Antibody Fv variants against alkylmercury lyase

Target, alkylmercury lyase from Actinomycetes: MRIEILTIDGCPNGSAAERAVRHALSELGLETEPAVRVIRTPAEAAATAFAGSPTVLVDGVDAVPGSAPIQDLACRVYRTADGPSGHPSAEMLVPALRAALGS

Starting Fv, with heavy (HC) and light (LC) chains each numbered sequentially: VH: QVQLQQSGPRLVRPSQTLSLTCAISGDSVDSDGDSWSWIRQSPSRGLEWLGRTYYDGKWKNEYAVSVKSRITVNPDTSRNQFTLQLNSVTPEDTALYYCARTDDNKAGGTLGYWGQGTLVTVSS VL: QSALTQPASVSGSPGQSITISCTGTSSDVGISNYATWYQQHPDKAPKVLLYFVSYRASGVSSRFSGSKSGNTASLTISGLQAEDQADYHCSSWAYKEPLVFGGGTKLTVL

Every structure and effect on binding described here is a computed estimate, and none has been measured.

Trial 1. Engineered into the starting design, our first reference, the CDR-L1 swap LC p.Ile31Leu is predicted to preserve binding. Isoleucine lies against target Leu73 and Ala74, whereas leucine meets target Gly10. One small nonpolar contact seems to substitute for another, and the reference keeps isoleucine.

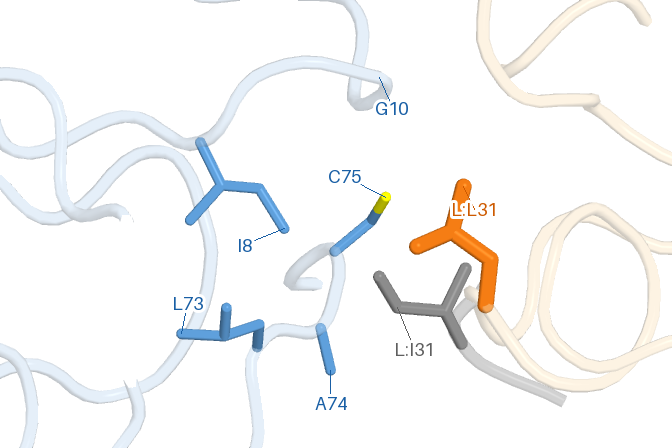
LC p.Ile31Leu, with the old side chain in gray, the new one in orange, and target Ile8, Gly10, Leu73, Ala74 and Cys75 in blue. These views use one predicted model apiece and draw its polar contacts as dashes; only those that persist from model to model count as bonds in the text.

Trial 2. Should LC p.Trp93Phe be made in CDR-L3, recognition of the target is expected to improve. Tryptophan rests on target Pro12, while phenylalanine settles among target Ile8, Gly10, Cys11, Ala74 and Cys75. HC Arg52 and HC Glu62 also gain hydrogen bonds to the target Gly10 backbone, and HC Tyr54 meets target Pro12. The smaller ring may let both chains seat better around this loop. This variant becomes the reference.

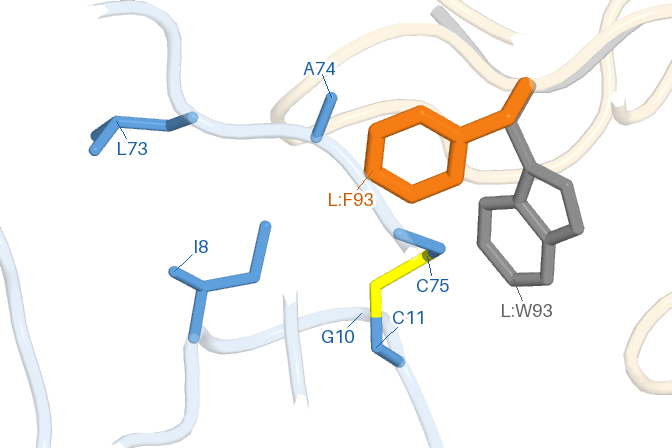
LC p.Trp93Phe near target Ile8, Gly10, Cys11, Ala74 and Cys75, with the old binder laid onto the new pose.

Trial 3. With HC p.Arg52Leu in CDR-H2, predicted binding weakens sharply. Arginine donates a hydrogen bond to the target Gly10 backbone, which the shorter, nonpolar leucine cannot do. That loss is a plausible cause, although the variant cannot be placed reliably on the target. Arginine stays.

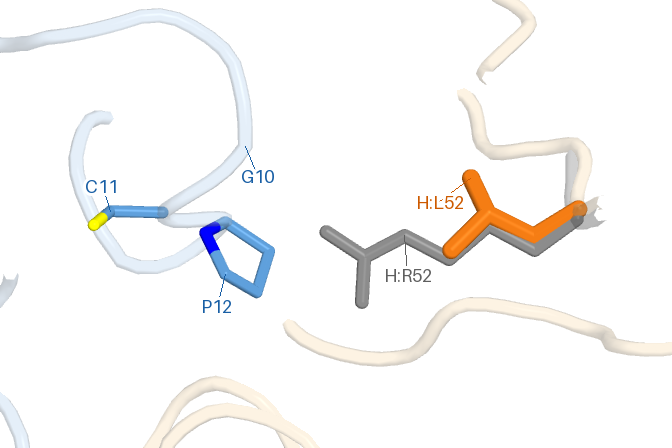
HC p.Arg52Leu near target Gly10, Cys11 and Pro12, with the variant laid onto the earlier design's pose.

Trial 4. For the CDR-L1 variant LC p.Tyr34Gln, we'd expect binding to be far weaker than the reference's. Tyrosine lies across target Cys75, Arg76 and Val77 and hydrogen-bonds to the Arg76 backbone. The variant has no dependable modelled complex, but a flexible amide presumably cannot replace a broad ring with a precisely held polar tip. The swap is dropped.

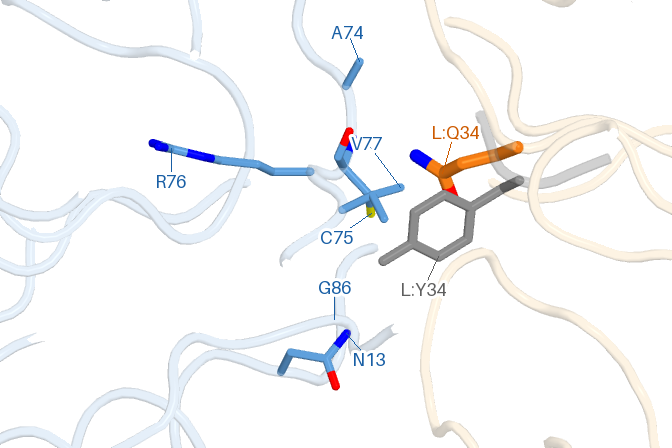
LC p.Tyr34Gln with target Cys75, Arg76 and Val77.

Trial 5. Flagging LC p.Tyr34Asp: probably much looser than the reference, by prediction. Aspartate is likely too short to cover target Cys75 to Val77 or reach the backbone as tyrosine does, and burying its charge could be costly. Its actual contacts are unresolved, and the reference is unchanged.

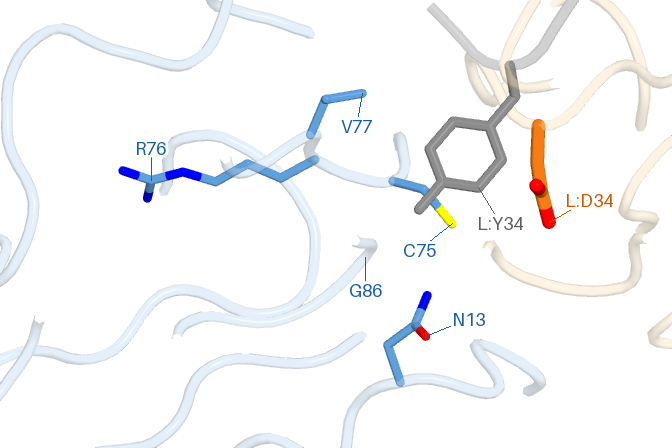
LC p.Tyr34Asp with target Asn13, Cys75, Arg76 and Val77.

Trial 6. Engineered into the reference, the CDR-H3 swap HC p.Gly109Asp tightens predicted binding greatly. Glycine has no consistent target contact, and aspartate only grazes target Pro12. Elsewhere, LC Tyr34 gains a hydrogen bond to target Asn13, while HC Tyr54 leaves target Pro12 and LC Phe93 leaves target Ala74. The direct contact hardly explains so large a gain; replacing a flexible glycine may steady the loop. The swap is carried forward.

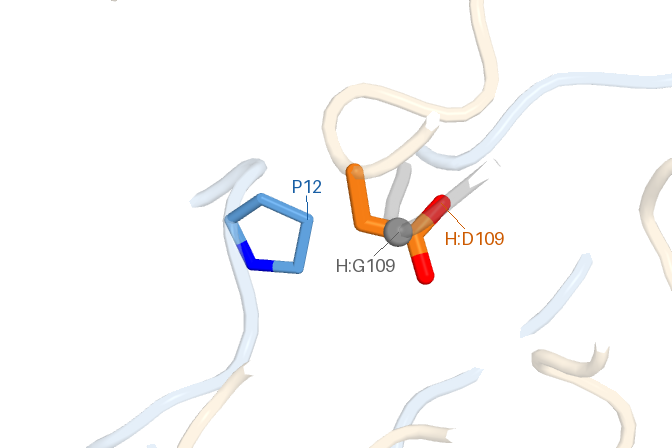
HC p.Gly109Asp beside target Pro12.

Trial 7. Should LC p.Lys96Tyr be made in CDR-L3, recognition is predicted to deteriorate. Lysine brushes target Asp9, whereas tyrosine finds no lasting partner, and LC Ile31 loses its contact with target Asp72. A positive charge near the target aspartate may help even without a salt bridge. Lysine is retained.

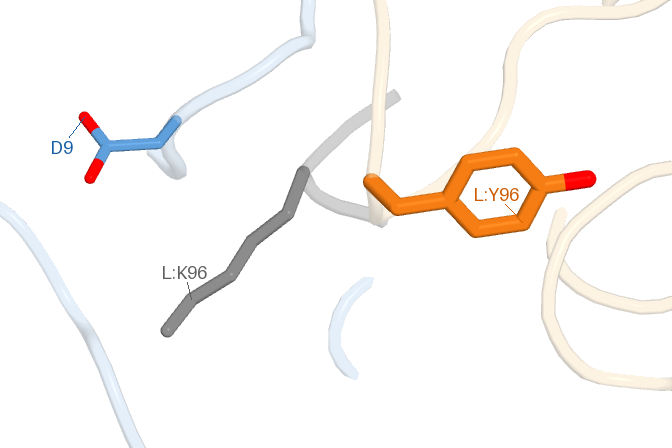
LC p.Lys96Tyr beside target Asp9.

Trial 8. With LC p.Tyr34Thr, modelled binding weakens greatly. In the current reference, tyrosine touches target Pro12, Cys75, Arg76 and Val77, with hydrogen bonds to target Asn13 and the Arg76 backbone. Threonine keeps only the Cys75 contact. Its hydroxyl apparently sits too close to its own backbone to bridge the two target loops, and the swap is set aside.

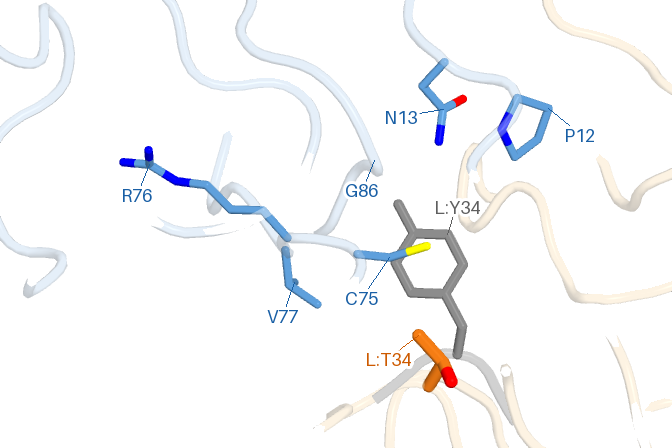
LC p.Tyr34Thr with target Pro12, Asn13, Cys75, Arg76 and Val77.

Trial 9. For the LC p.Phe93Glu variant, we'd expect much weaker binding than the reference's. The CDR-L3 phenylalanine fits against target Gly10, Cys11 and Cys75, a patch with no positive side chain to pair with a carboxylate. Glutamate yields no trustworthy pose, but exchanging ring packing for an unpaired charge is a likely penalty. Phenylalanine stays.

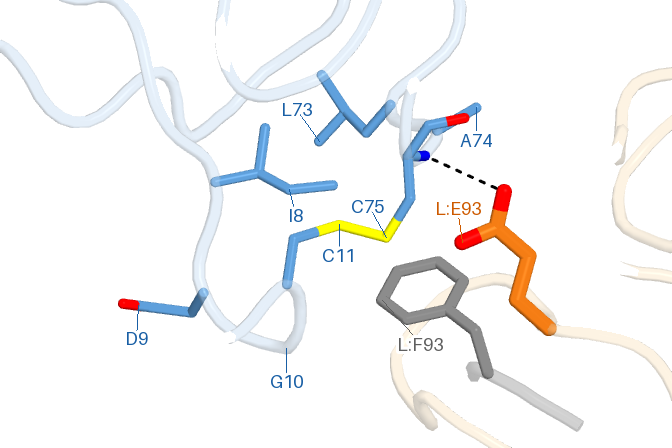
LC p.Phe93Glu with target Asp9, Gly10, Cys11 and Cys75.

Trial 10. Flagging HC p.Gly108Gln in CDR-H3: predicted to be far looser than the reference. Glycine skims target Pro12 and Asn13. Glutamine presses against Pro12, but the backbone hydrogen bond between HC Lys106 and target Gly86 disappears. A side chain here seems to displace the neighbouring main chain, and glycine is kept.

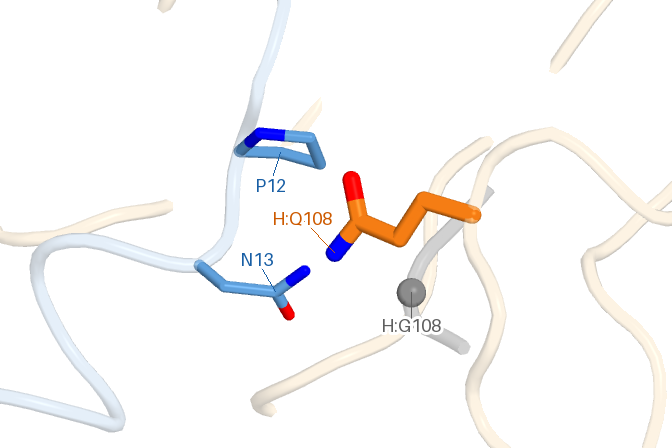
HC p.Gly108Gln beside target Pro12 and Asn13.

Trial 11. Built into the reference, LC p.Tyr34Phe is computed to loosen binding severely. The swap removes only the hydroxyl, and with it the side chain's ability to hydrogen-bond to target Asn13 and the Arg76 backbone. The variant's placement is uncertain, but the outcome suggests that the ring alone is insufficient. Tyrosine remains.

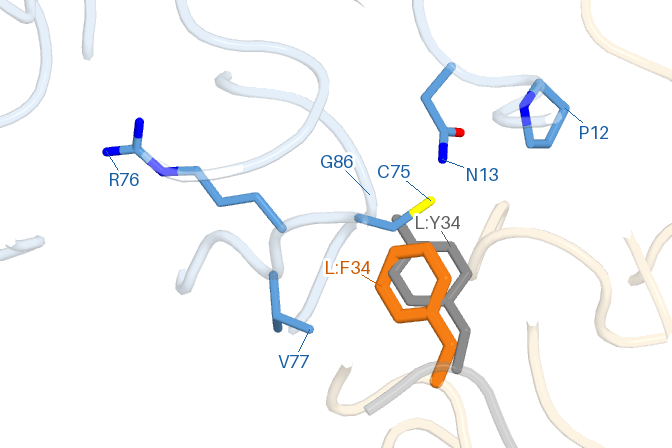
LC p.Tyr34Phe with target Pro12, Asn13, Cys75 and Arg76.

Trial 12. Should LC p.Asn33Asp be made in CDR-L1, recognition is expected to improve. Both side chains make only glancing contact with target Val77, so the contacts do not explain the gain. The added negative charge might favor nearby target Arg76 or alter the binder loop's shape, though both ideas are conjecture. This variant is the new reference.

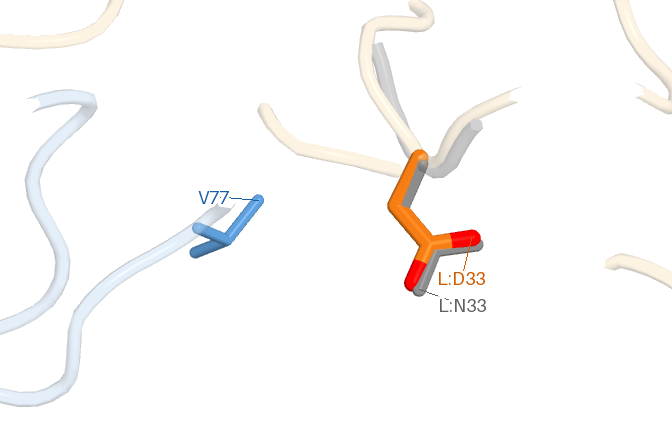
LC p.Asn33Asp beside target Val77.

Trial 13. With the framework swap LC p.Tyr51Asn, predicted binding falls steeply. Tyrosine rests against target Pro84, and the smaller asparagine holds no target contact. HC Lys106 also loses its packing against target Ser85 and its backbone bond to target Gly86, while LC Tyr34 parts from target Pro12. Aromatic rings pack well against proline, and this pairing may support the surrounding interface. The reference stands.

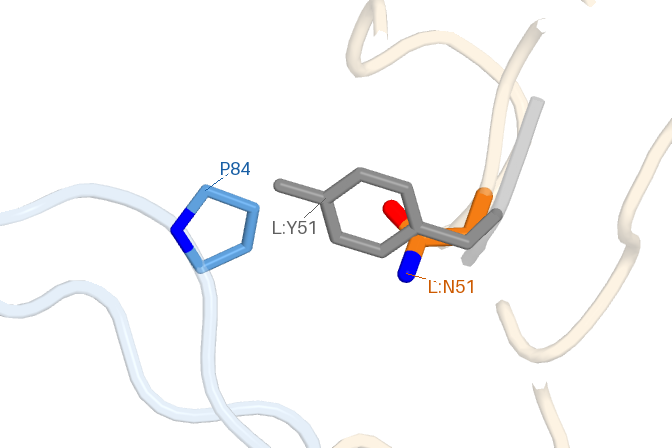
LC p.Tyr51Asn beside target Pro84.

Trial 14. For the CDR-L1 variant LC p.Ser32Phe, we'd expect binding to be far weaker than the reference's. Serine lightly touches target Cys75, and the phenylalanine variant finds no convincing binding arrangement. There may be no room for a ring here, since a light contact need not mean an empty pocket. Serine stays.

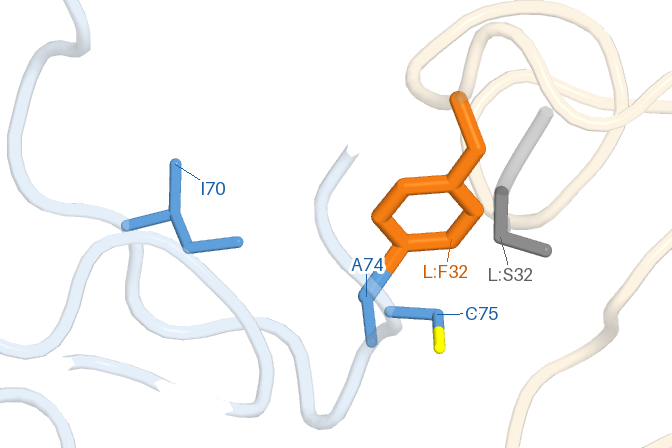
LC p.Ser32Phe with target Ile70, Ala74 and Cys75.

Trial 15. Flagging LC p.Tyr34Met: modelled as much looser than the reference. Methionine still reaches target Pro12 and Cys75 but gives up target Arg76, Val77 and tyrosine's hydrogen bonds. New contacts from LC Phe93 to target Ile8 and from LC Tyr95 to target Asp9 do not compensate. Hydrophobic bulk appears to do only part of tyrosine's job, and the swap is dropped.

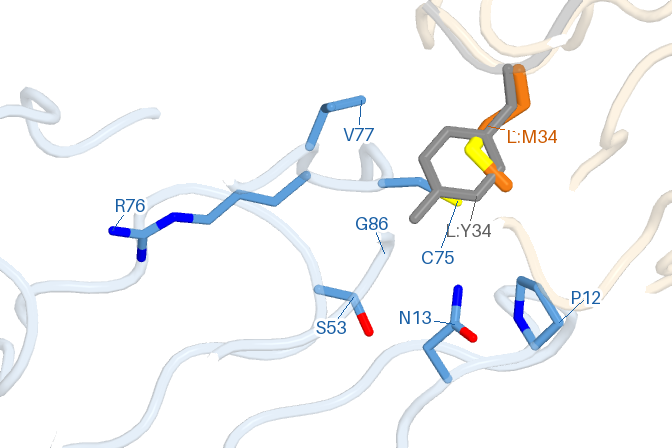
LC p.Tyr34Met with target Pro12, Asn13, Cys75, Arg76 and Val77.

Trial 16. Engineered into the reference, LC p.Tyr51Arg is predicted to loosen binding greatly. Arginine does not maintain tyrosine's contact with target Pro84. HC Lys106 again loses its hold on target Ser85 and Gly86, and HC Asp56 stops packing against target Ser15. A long, charged side chain seems no substitute for the aromatic face, just as a short amide is not. Tyrosine is retained.

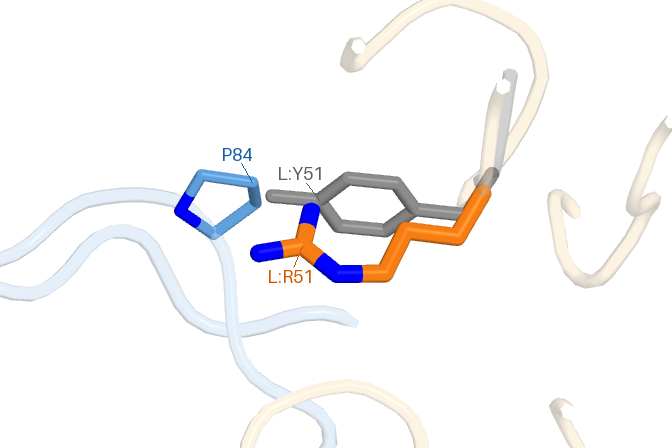
LC p.Tyr51Arg beside target Pro84.

Trial 17. Should HC p.Gly108Glu be made, recognition is expected to deteriorate sharply. Where glycine only brushes target Pro12 and Asn13, glutamate lies against target Cys11, Pro12 and Cys75, but the HC Ala107 backbone loses its hydrogen bond to target Asn13. As with glutamine, added side-chain contact seems to come at the expense of CDR-H3 backbone bonding. The swap is not kept.

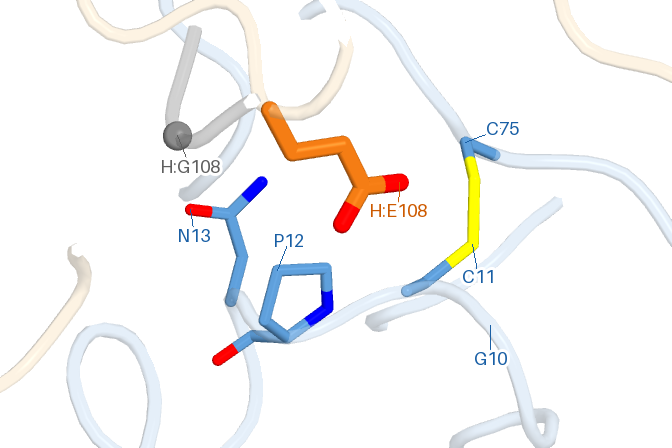
HC p.Gly108Glu with target Cys11, Pro12, Asn13 and Cys75.

The best design of the series combines HC p.Gly109Asp with LC p.Asn33Asp/p.Trp93Phe. Its interface is modelled with confidence, and it is predicted to bind far better than the starting Fv.

Final sequence: VH: QVQLQQSGPRLVRPSQTLSLTCAISGDSVDSDGDSWSWIRQSPSRGLEWLGRTYYDGKWKNEYAVSVKSRITVNPDTSRNQFTLQLNSVTPEDTALYYCARTDDNKAGDTLGYWGQGTLVTVSS VL: QSALTQPASVSGSPGQSITISCTGTSSDVGISDYATWYQQHPDKAPKVLLYFVSYRASGVSSRFSGSKSGNTASLTISGLQAEDQADYHCSSFAYKEPLVFGGGTKLTVL

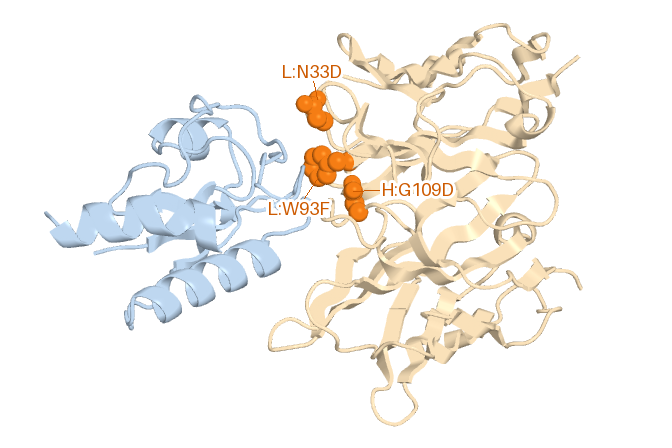
The whole final complex, with the target in pale blue, the binder in pale orange and the side chains that differ from the start as orange spheres.

The predictions favor a binder that ties together the target loops around Pro12, Cys75 and Pro84. LC Tyr34 bridges the first two and appears to need both its ring and its hydroxyl, since glutamine, aspartate, threonine, phenylalanine and methionine all fare far worse. At LC 93, phenylalanine suits target Gly10, Cys11 and Cys75 better than the larger tryptophan or the charged glutamate. Target Pro84 is met by an aromatic group of LC Tyr51, Phe52 and Tyr55, the last also hydrogen-bonding to target Arg79. Only LC Tyr51 is varied within that group, and it accepts neither asparagine nor arginine.

In CDR-H3, the predictions favor glycine at HC 108, apparently so that the backbones of HC Lys106 and Ala107 can bond to target Gly86 and Asn13, respectively. They also favor aspartate at HC 109 and LC 33 despite little direct contact, and retaining HC Arg52 and LC Lys96. LC 31 accepts either isoleucine or leucine, at least in the starting design. They argue against a large ring at LC 32, against removing the aromatic anchors, and against gaining side-chain contact at the cost of backbone hydrogen bonds.